User: The target is a tetrahaem cytochrome domain-containing protein from Sutterellaceae: MTNFKTLAALMMTALMAAGTASAADGKFGADRHAAMGLTCETCHGPDKANPATPDIKTCTQCHNTKDLVEKTKDVKPTNPHVSPHYQDQLDCTNCHYMHGETENFCDQCHQFGFKVP

The starting nanobody is: QVQLVESGGGSVQAGGSLRLSCVASGDTVSNYNVGWFRQAPGKEREGVAALDIDYVATYYADSVKGRFTVSLDNAKNTVYLQMNSLKPEDTALYYCAAKDSKSLFSLRNPDDAYWGQGTQVTVSA

This is the structural model for those sequences.
Amino acid sequence: MTNFKTLAALMMTALMAAGTASAADGKFGADRHAAMGLTCETCHGPDKANPATPDIKTCTQCHNTKDLVEKTKDVKPTNPHVSPHYQDQLDCTNCHYMHGETENFCDQCHQFGFKVP
Amino acid sequence: QVQLVESGGGSVQAGGSLRLSCVASGDTVSNYNVGWFRQAPGKEREGVAALDIDYVATYYADSVKGRFTVSLDNAKNTVYLQMNSLKPEDTALYYCAAKDSKSLFSLRNPDDAYWGQGTQVTVSA
């Protein structure tokens, strides 16, 4: 009985610390969008009990893929926003995780070494 | 230090269009994230539209989506707000604001932004 209450308290403390650090830094994509004045509903839709999962269609309401390809045309070793696999239509959320650290989806098979913002 | 001057305001009937200009001097406007704000008498200033240079995004308040378009002309060092299908509710003093492109730009109230003097837009019924 007391061990389960202790474990629950530690889990609650750990979640608070992790959440606080993320919010205080403002470094995750969702935090950056919130700071711009966008809301949870902008990405997840109006039904908070059944939130939509954002994908490239959500992102392109504001981000133009052709302009992104042009913006990153000189990135080495290759342009991260266009490829023979997907053209400019790879789902943005494969790299740009909004609620945590970003990742380089391409390096599952390559060694491009991109830094994802 | 960047200085901003708005122009293009005026009076127009509902359904009409205006294009506002925000001319930057003292620095290159593409070094900044730029937004448009408005303030009607007796109301709080509200963000209308913004352009983020580094993340290549344009975003808008819900009240103006589909009617307003923000754009950049690097050659003229100018940011535009094209306002179409104007409504009486769009009547306000319109300001542009600029913040270093490395900083986030908030439509809610960007701290440490450079502000223009404003240009009046009046939309009659």

How does it sit?

Expert: All structures and outcomes here are computed predictions, not measurements. Numbering runs sequentially along each chain, without an antibody scheme.

The binder's CDR2 lies against target Cys62 and His63, reaching Met36 and the helix bearing Asp67, Leu68 and Lys71. Its CDR3 meets target Arg32 and Ala34 through Gly37. Both loops form backbone hydrogen bonds with the target.

User: What do the binder mutations Val56→His, Phe105→Met and Arg108→Trp do?

Expert: Val56 rests against target Asp67, Leu68 and Lys71, Phe105 grazes target Met36, and Arg108 meets target Gly37 while hydrogen-bonding to Ala34's backbone. This round scores below the start. No reliable placement emerges; bulkier rings at 56 or 108 may fit poorly.

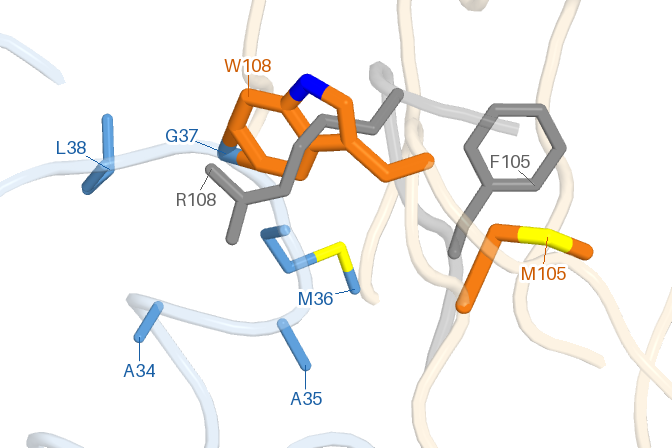
Arg108→Trp and Phe105→Met near target Ala34, Met36 and Gly37, with old side chains gray, new ones orange and target residues blue. Dashes in these pictures mark polar contacts in a single prediction; the description keeps to bonds found in a majority of the models.

User: What about Asp52→Leu, Thr58→Trp and Arg108→Asn?

Expert: Asp52 has no steady contact, Thr58 pairs backbones with target Cys62, and Arg108 reaches target Ala34 and Gly37. The variant scores below the start. Its position is uncertain, so contacts cannot explain why.

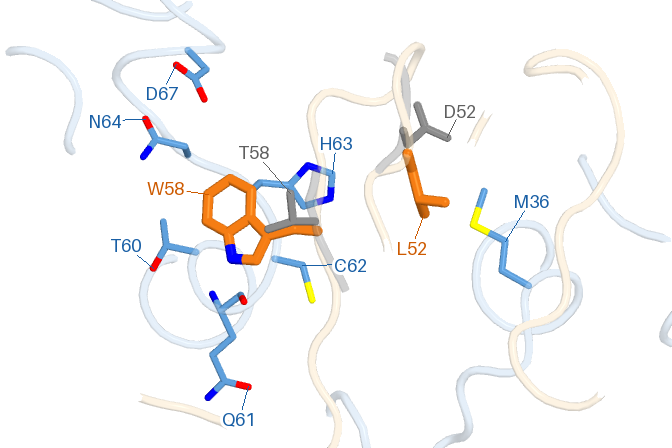
Thr58→Trp and Asp52→Leu near target Met36, Cys62 and His63.

User: And Asp52→Asn with Arg108→Lys?

Expert: These neutralize Asp52, which lacks a steady partner, and keep the positive charge beside target Ala34 and Gly37. The pair scores below the start, with no dependable pose to reveal the cause.

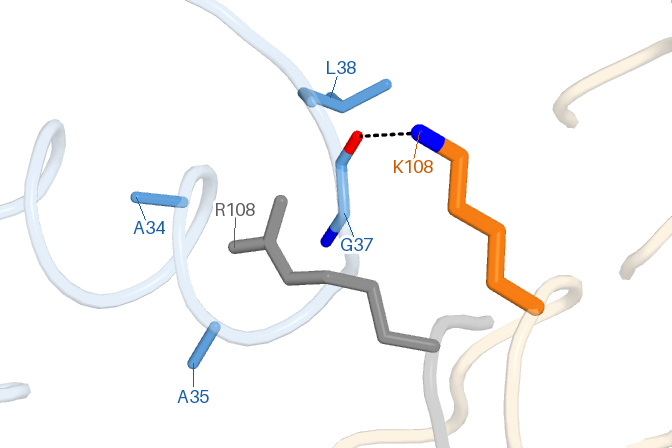
Arg108→Lys beside target Ala34 and Gly37.

User: How do Tyr55→Trp and Thr58→Ile fare?

Expert: Tyr55 touches target Pro117 and bonds through its backbone to target His63; Thr58 pairs with target Cys62. Together they score above the start, giving the best design so far. Those contacts all persist. A larger ring and a more hydrophobic side chain may bury more surface, though neither mutation is isolated.

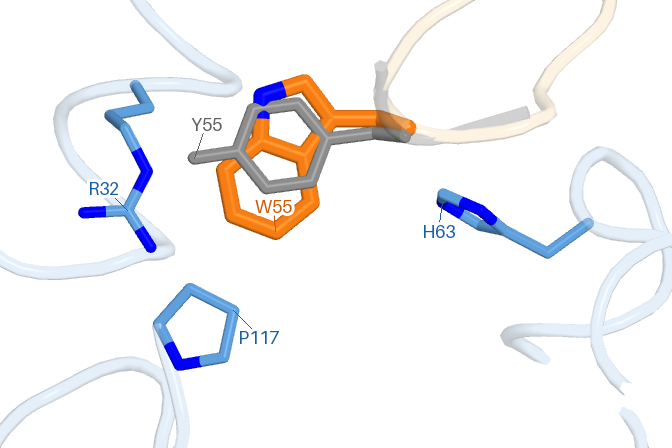
Tyr55→Trp among target Arg32, His63 and Pro117.

User: What happens with Trp55→Tyr and Ile58→Leu?

Expert: Trp55 meets target His63 and Pro117, and Ile58 bonds to target Cys62. This scores far below the best design so far and cannot be placed reliably. It differs from the start only at 58, which implicates leucine. Threonine and isoleucine both branch at the beta carbon, which may favor the extended backbone that pairs with the target.

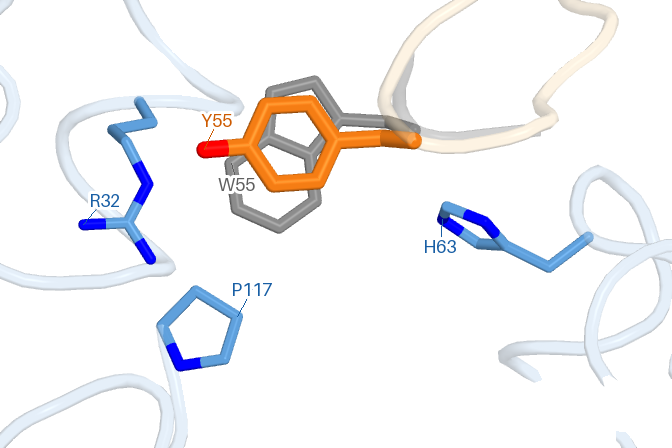
Trp55→Tyr among target Arg32, His63 and Pro117.

User: What about Ile53→Gln and Ala57→Gln?

Expert: Ile53 brushes target Lys71, while Ala57 nestles against target Cys62 and His63. The round scores far below the best design so far. Its pose is unresolved; glutamine may overfill the space around alanine's methyl group.

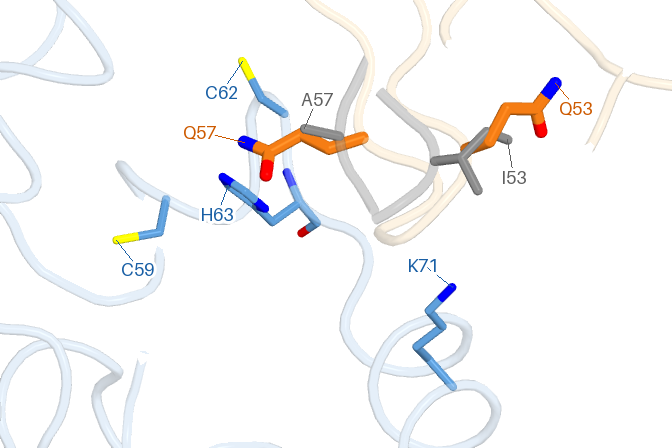
Ala57→Gln and Ile53→Gln, laid onto the earlier design's pose, near target Cys62, His63 and Lys71.

User: And Asp54→Glu with Phe105→Leu?

Expert: Asp54 only skims target Lys71, as Phe105 does target Met36. Scoring above the best design so far, this pair is carried forward. Both contacts remain marginal and do not explain the gain.

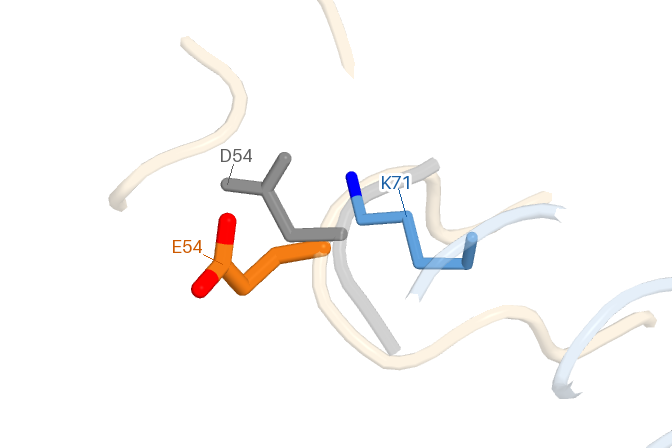
Asp54→Glu beside target Lys71.

User: How about Ala57→Leu and Ser106→Asp?

Expert: Ala57 adjoins target Cys62 and His63; Ser106 touches target Met36 and hydrogen-bonds to Ala35's backbone. The result scores far below the best design so far, without a trustworthy placement. Leucine may crowd the site, and aspartate cannot normally donate a hydrogen bond as serine can.

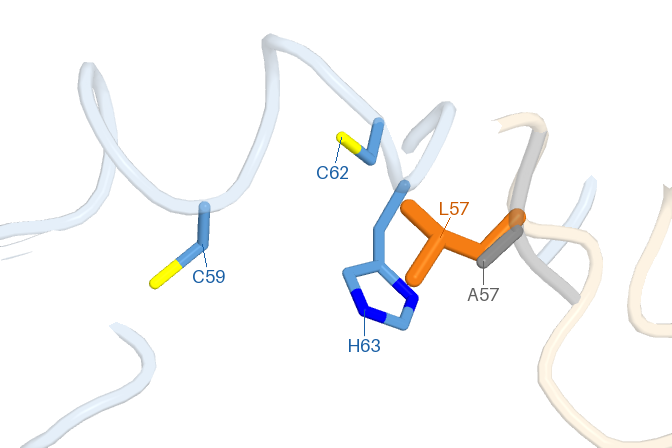
Ala57→Leu, laid onto the earlier design's pose, near target Cys59, Cys62 and His63.

User: What do Ala57→Val and Leu104→Glu do?

Expert: Ala57 faces target Cys62 and His63, and Leu104 leans on target Arg32 and Met36. This variant scores far below the best design so far. No clear pose forms. Even valine may be too large, or a charge may suit the methionine surface poorly.

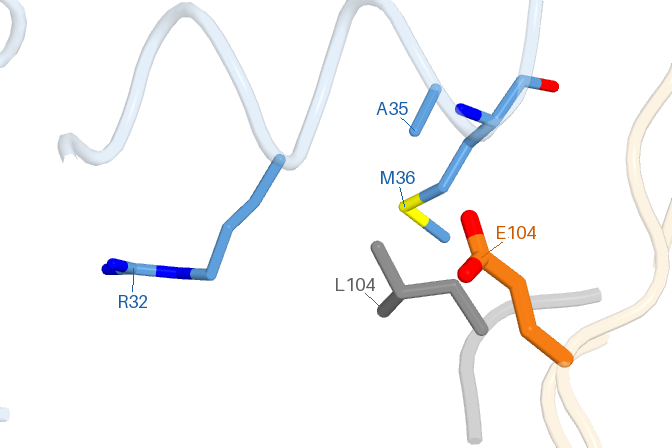
Leu104→Glu near target Arg32, Ala35 and Met36.

User: And Val56→His with Arg108→Thr?

Expert: Val56 contacts the target's Leu68 helix and bonds through its backbone to target His63; Arg108 lies against target Gry37. The pair scores far below the best design so far, and its placement is uncertain. Histidine may fit the helix poorly, but both rounds with it also change 108.

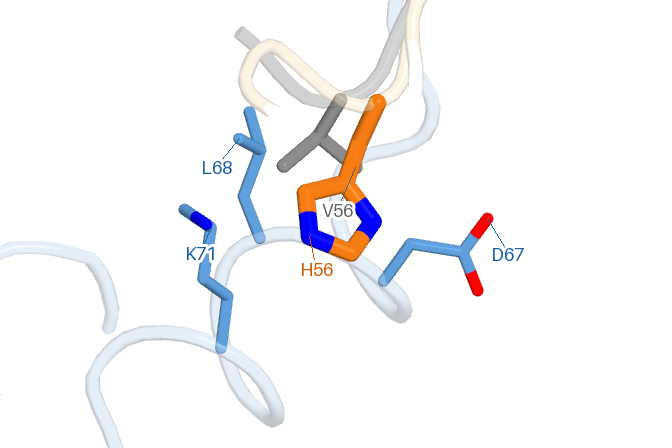
Val56→His against target Asp67, Leu68 and Lys71.

User: What about Tyr59→Phe, Ser101→Pro and Arg108→Phe?

Expert: Tyr59 touches target Met36, Ser101 has no steady partner, and Arg108 touches target Gry37. This round scores below the best design so far. The phenylalanines preserve those contacts, Pro101 stays unengaged, and binder Ile53 gains a backbone hydrogen bond to target Lys71. Contacts leave the drop unexplained, though proline might strain CDR3.

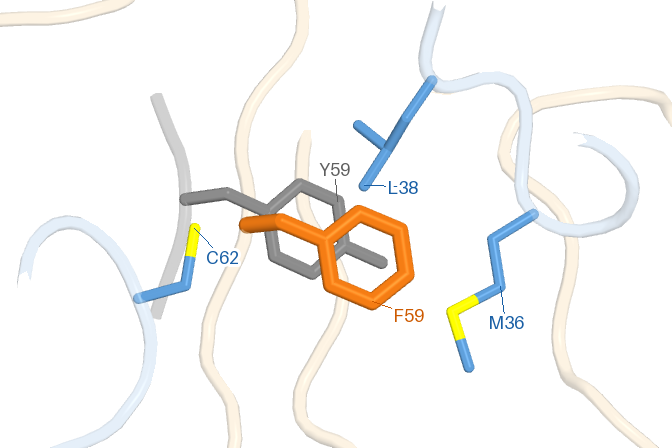
Tyr59→Phe near target Met36, Leu38 and Cys62.

User: How do Asp52→Asn, Tyr59→Phe and Leu104→Pro fare?

Expert: All three old residues meet target Met36, Asp52 only faintly, and Leu104 also reaches target Arg32. The combination scores far above the best design so far and replaces it.

Phe59 now contacts target Met36, Leu38 and Cys62, while Pro104 keeps only Met36 and Asn52 still grazes it. Binder Trp55 trades target Pro117 for His33 and Met36, and binder Asp62 gains a hydrogen bond to target Thr39. Losing the hydroxyl may let the ring settle into a hydrophobic patch, while proline may stiffen CDR3. However, Phe59 and Asn52 each appeared in a losing round and Pro104 is not isolated, so credit belongs to the set.

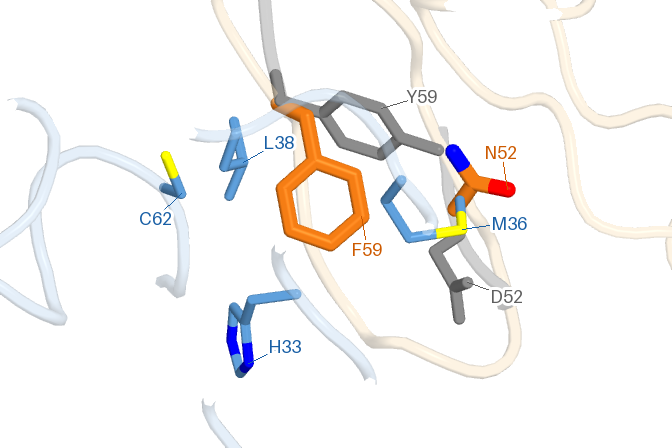
Tyr59→Phe and Asp52→Asn near target His33, Met36, Leu38 and Cys62.

User: What happens with Val56→Tyr, Ile58→Leu and Leu107→Asn?

Expert: Val56 sits against the target's Leu68 helix, while Ile58 and Leu107 pair backbones with target Cys62 and Met36, respectively. The trio scores far below the best design so far. No dependable pose remains. Leu58 is already suspect, and tyrosine may crowd the helix.

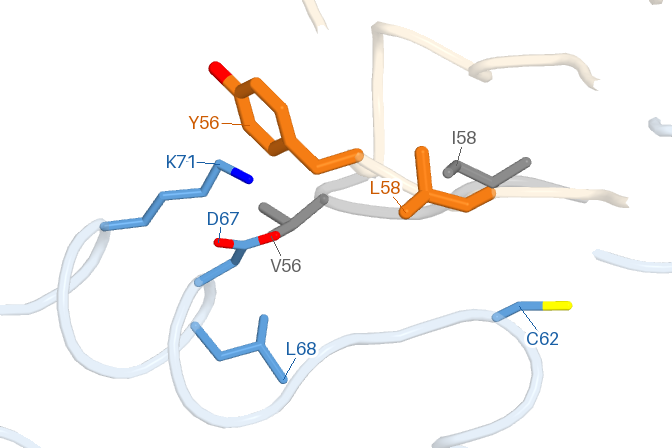
Val56→Tyr and Ile58→Leu near target Cys62, Asp67, Leu68 and Lys71.

User: And Phe59→Ala with Pro104→Ala?

Expert: Both old residues cover target Met36, with Phe59 extending to target Leu38 and Cys62. This scores far below the best design so far, and placement becomes unclear. The alanines probably sacrifice hydrophobic coverage, loop rigidity or both.

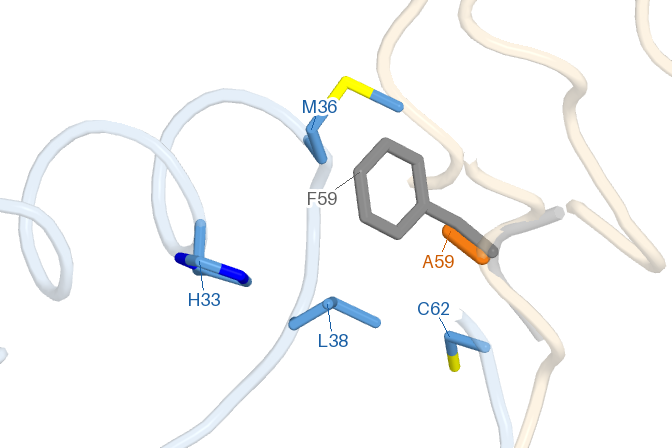
Phe59→Ala near target Met36, Leu38 and Cys62.

User: What about Ile53→Phe, Val56→Phe and Phe59→Ile?

Expert: Ile53 skims target Lys71, Val56 meets the same helix, and Phe59 covers the target's Met36 patch. The variant scores far below the best design so far, with no reliable pose. All three positions stay hydrophobic, suggesting that shape matters too.

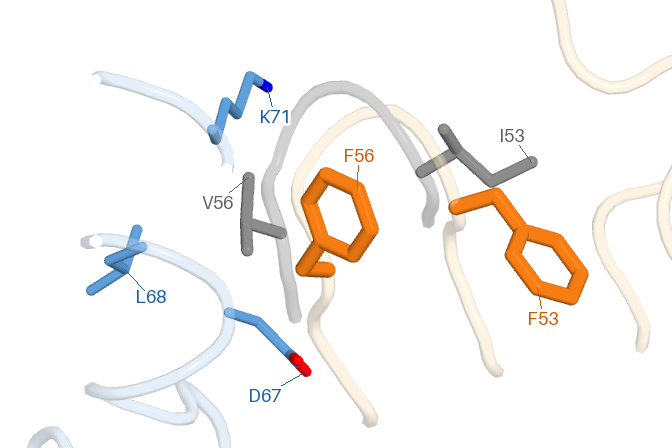
Val56→Phe and Ile53→Phe beside target Asp67, Leu68 and Lys71.

User: How about Val56→His and Phe59→Trp?

Expert: Val56 engages target His63 and the Leu68 helix; Phe59 touches target Met36, Leu38 and Cys62. Together the mutations score far below the best design so far. The pose is unresolved, and either new ring may be too large for its site.

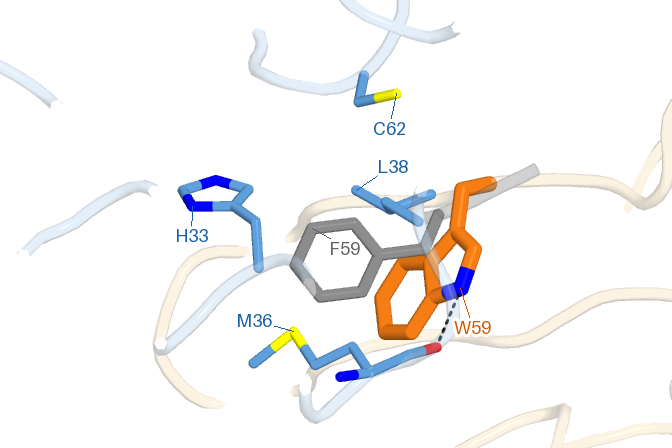
Phe59→Trp near target His33, Met36, Leu38 and Cys62.

User: Which design is best overall, and what does this target want?

Expert: The best carries Asp52→Asn, Asp54→Glu, Tyr55→Trp, Thr58→Ile, Tyr59→Phe, Leu104→Pro and Phe105→Leu. It scores far above the start, with a confidently predicted interface.

Its sequence is: QVQLVESGGGSVQAGGSLRLSCVASGDTVSNYNVGWFRQAPGKEREGVAALNIEWVAIFYADSVKGRFTVSLDNAKNTVYLQMNSLKPEDTALYYCAAKDSKSPLSLRNPDDAYWGQGTQVTVSA

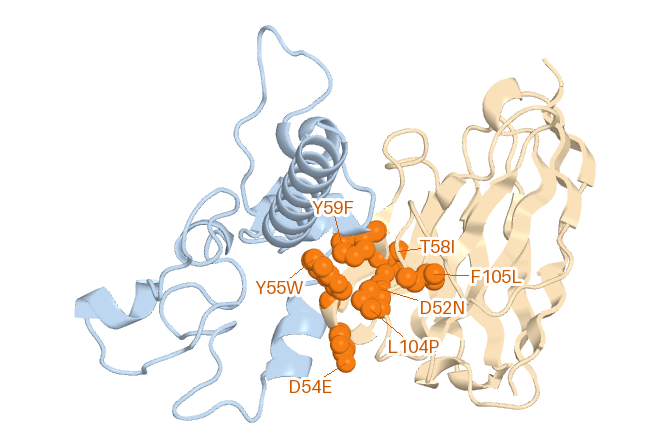
The final complex, with the target pale blue, the binder pale orange and side chains differing from the start as orange spheres.

The predictions favor a closely fitted CDR2: tryptophan at 55 against target Arg32, His33 and Met36, compact valine at 56, tiny alanine at 57, a beta-branched residue at 58 pairing with target Cys62, and phenylalanine at 59 over target Met36 and Leu38.

In CDR3, they favor Pro104, the hydrogen-bonding Ser106 and Arg108, and Leu107's backbone along target Ala34 through Gly37. The framework adds polar contacts: binder Asp62 bonds to target Thr39 and Thr42, despite the target's like-charged Glu41 nearby, and binder Lys65 bonds to target Thr42 and Gln61.

They disfavor rings at 56, larger residues at 57, leucine at 58, alanine, isoleucine or tryptophan at 59, acids at 104 or 106, and replacing Arg108. Because the mutations come in groups, most of these warnings apply to combinations and remain inferences for any single residue.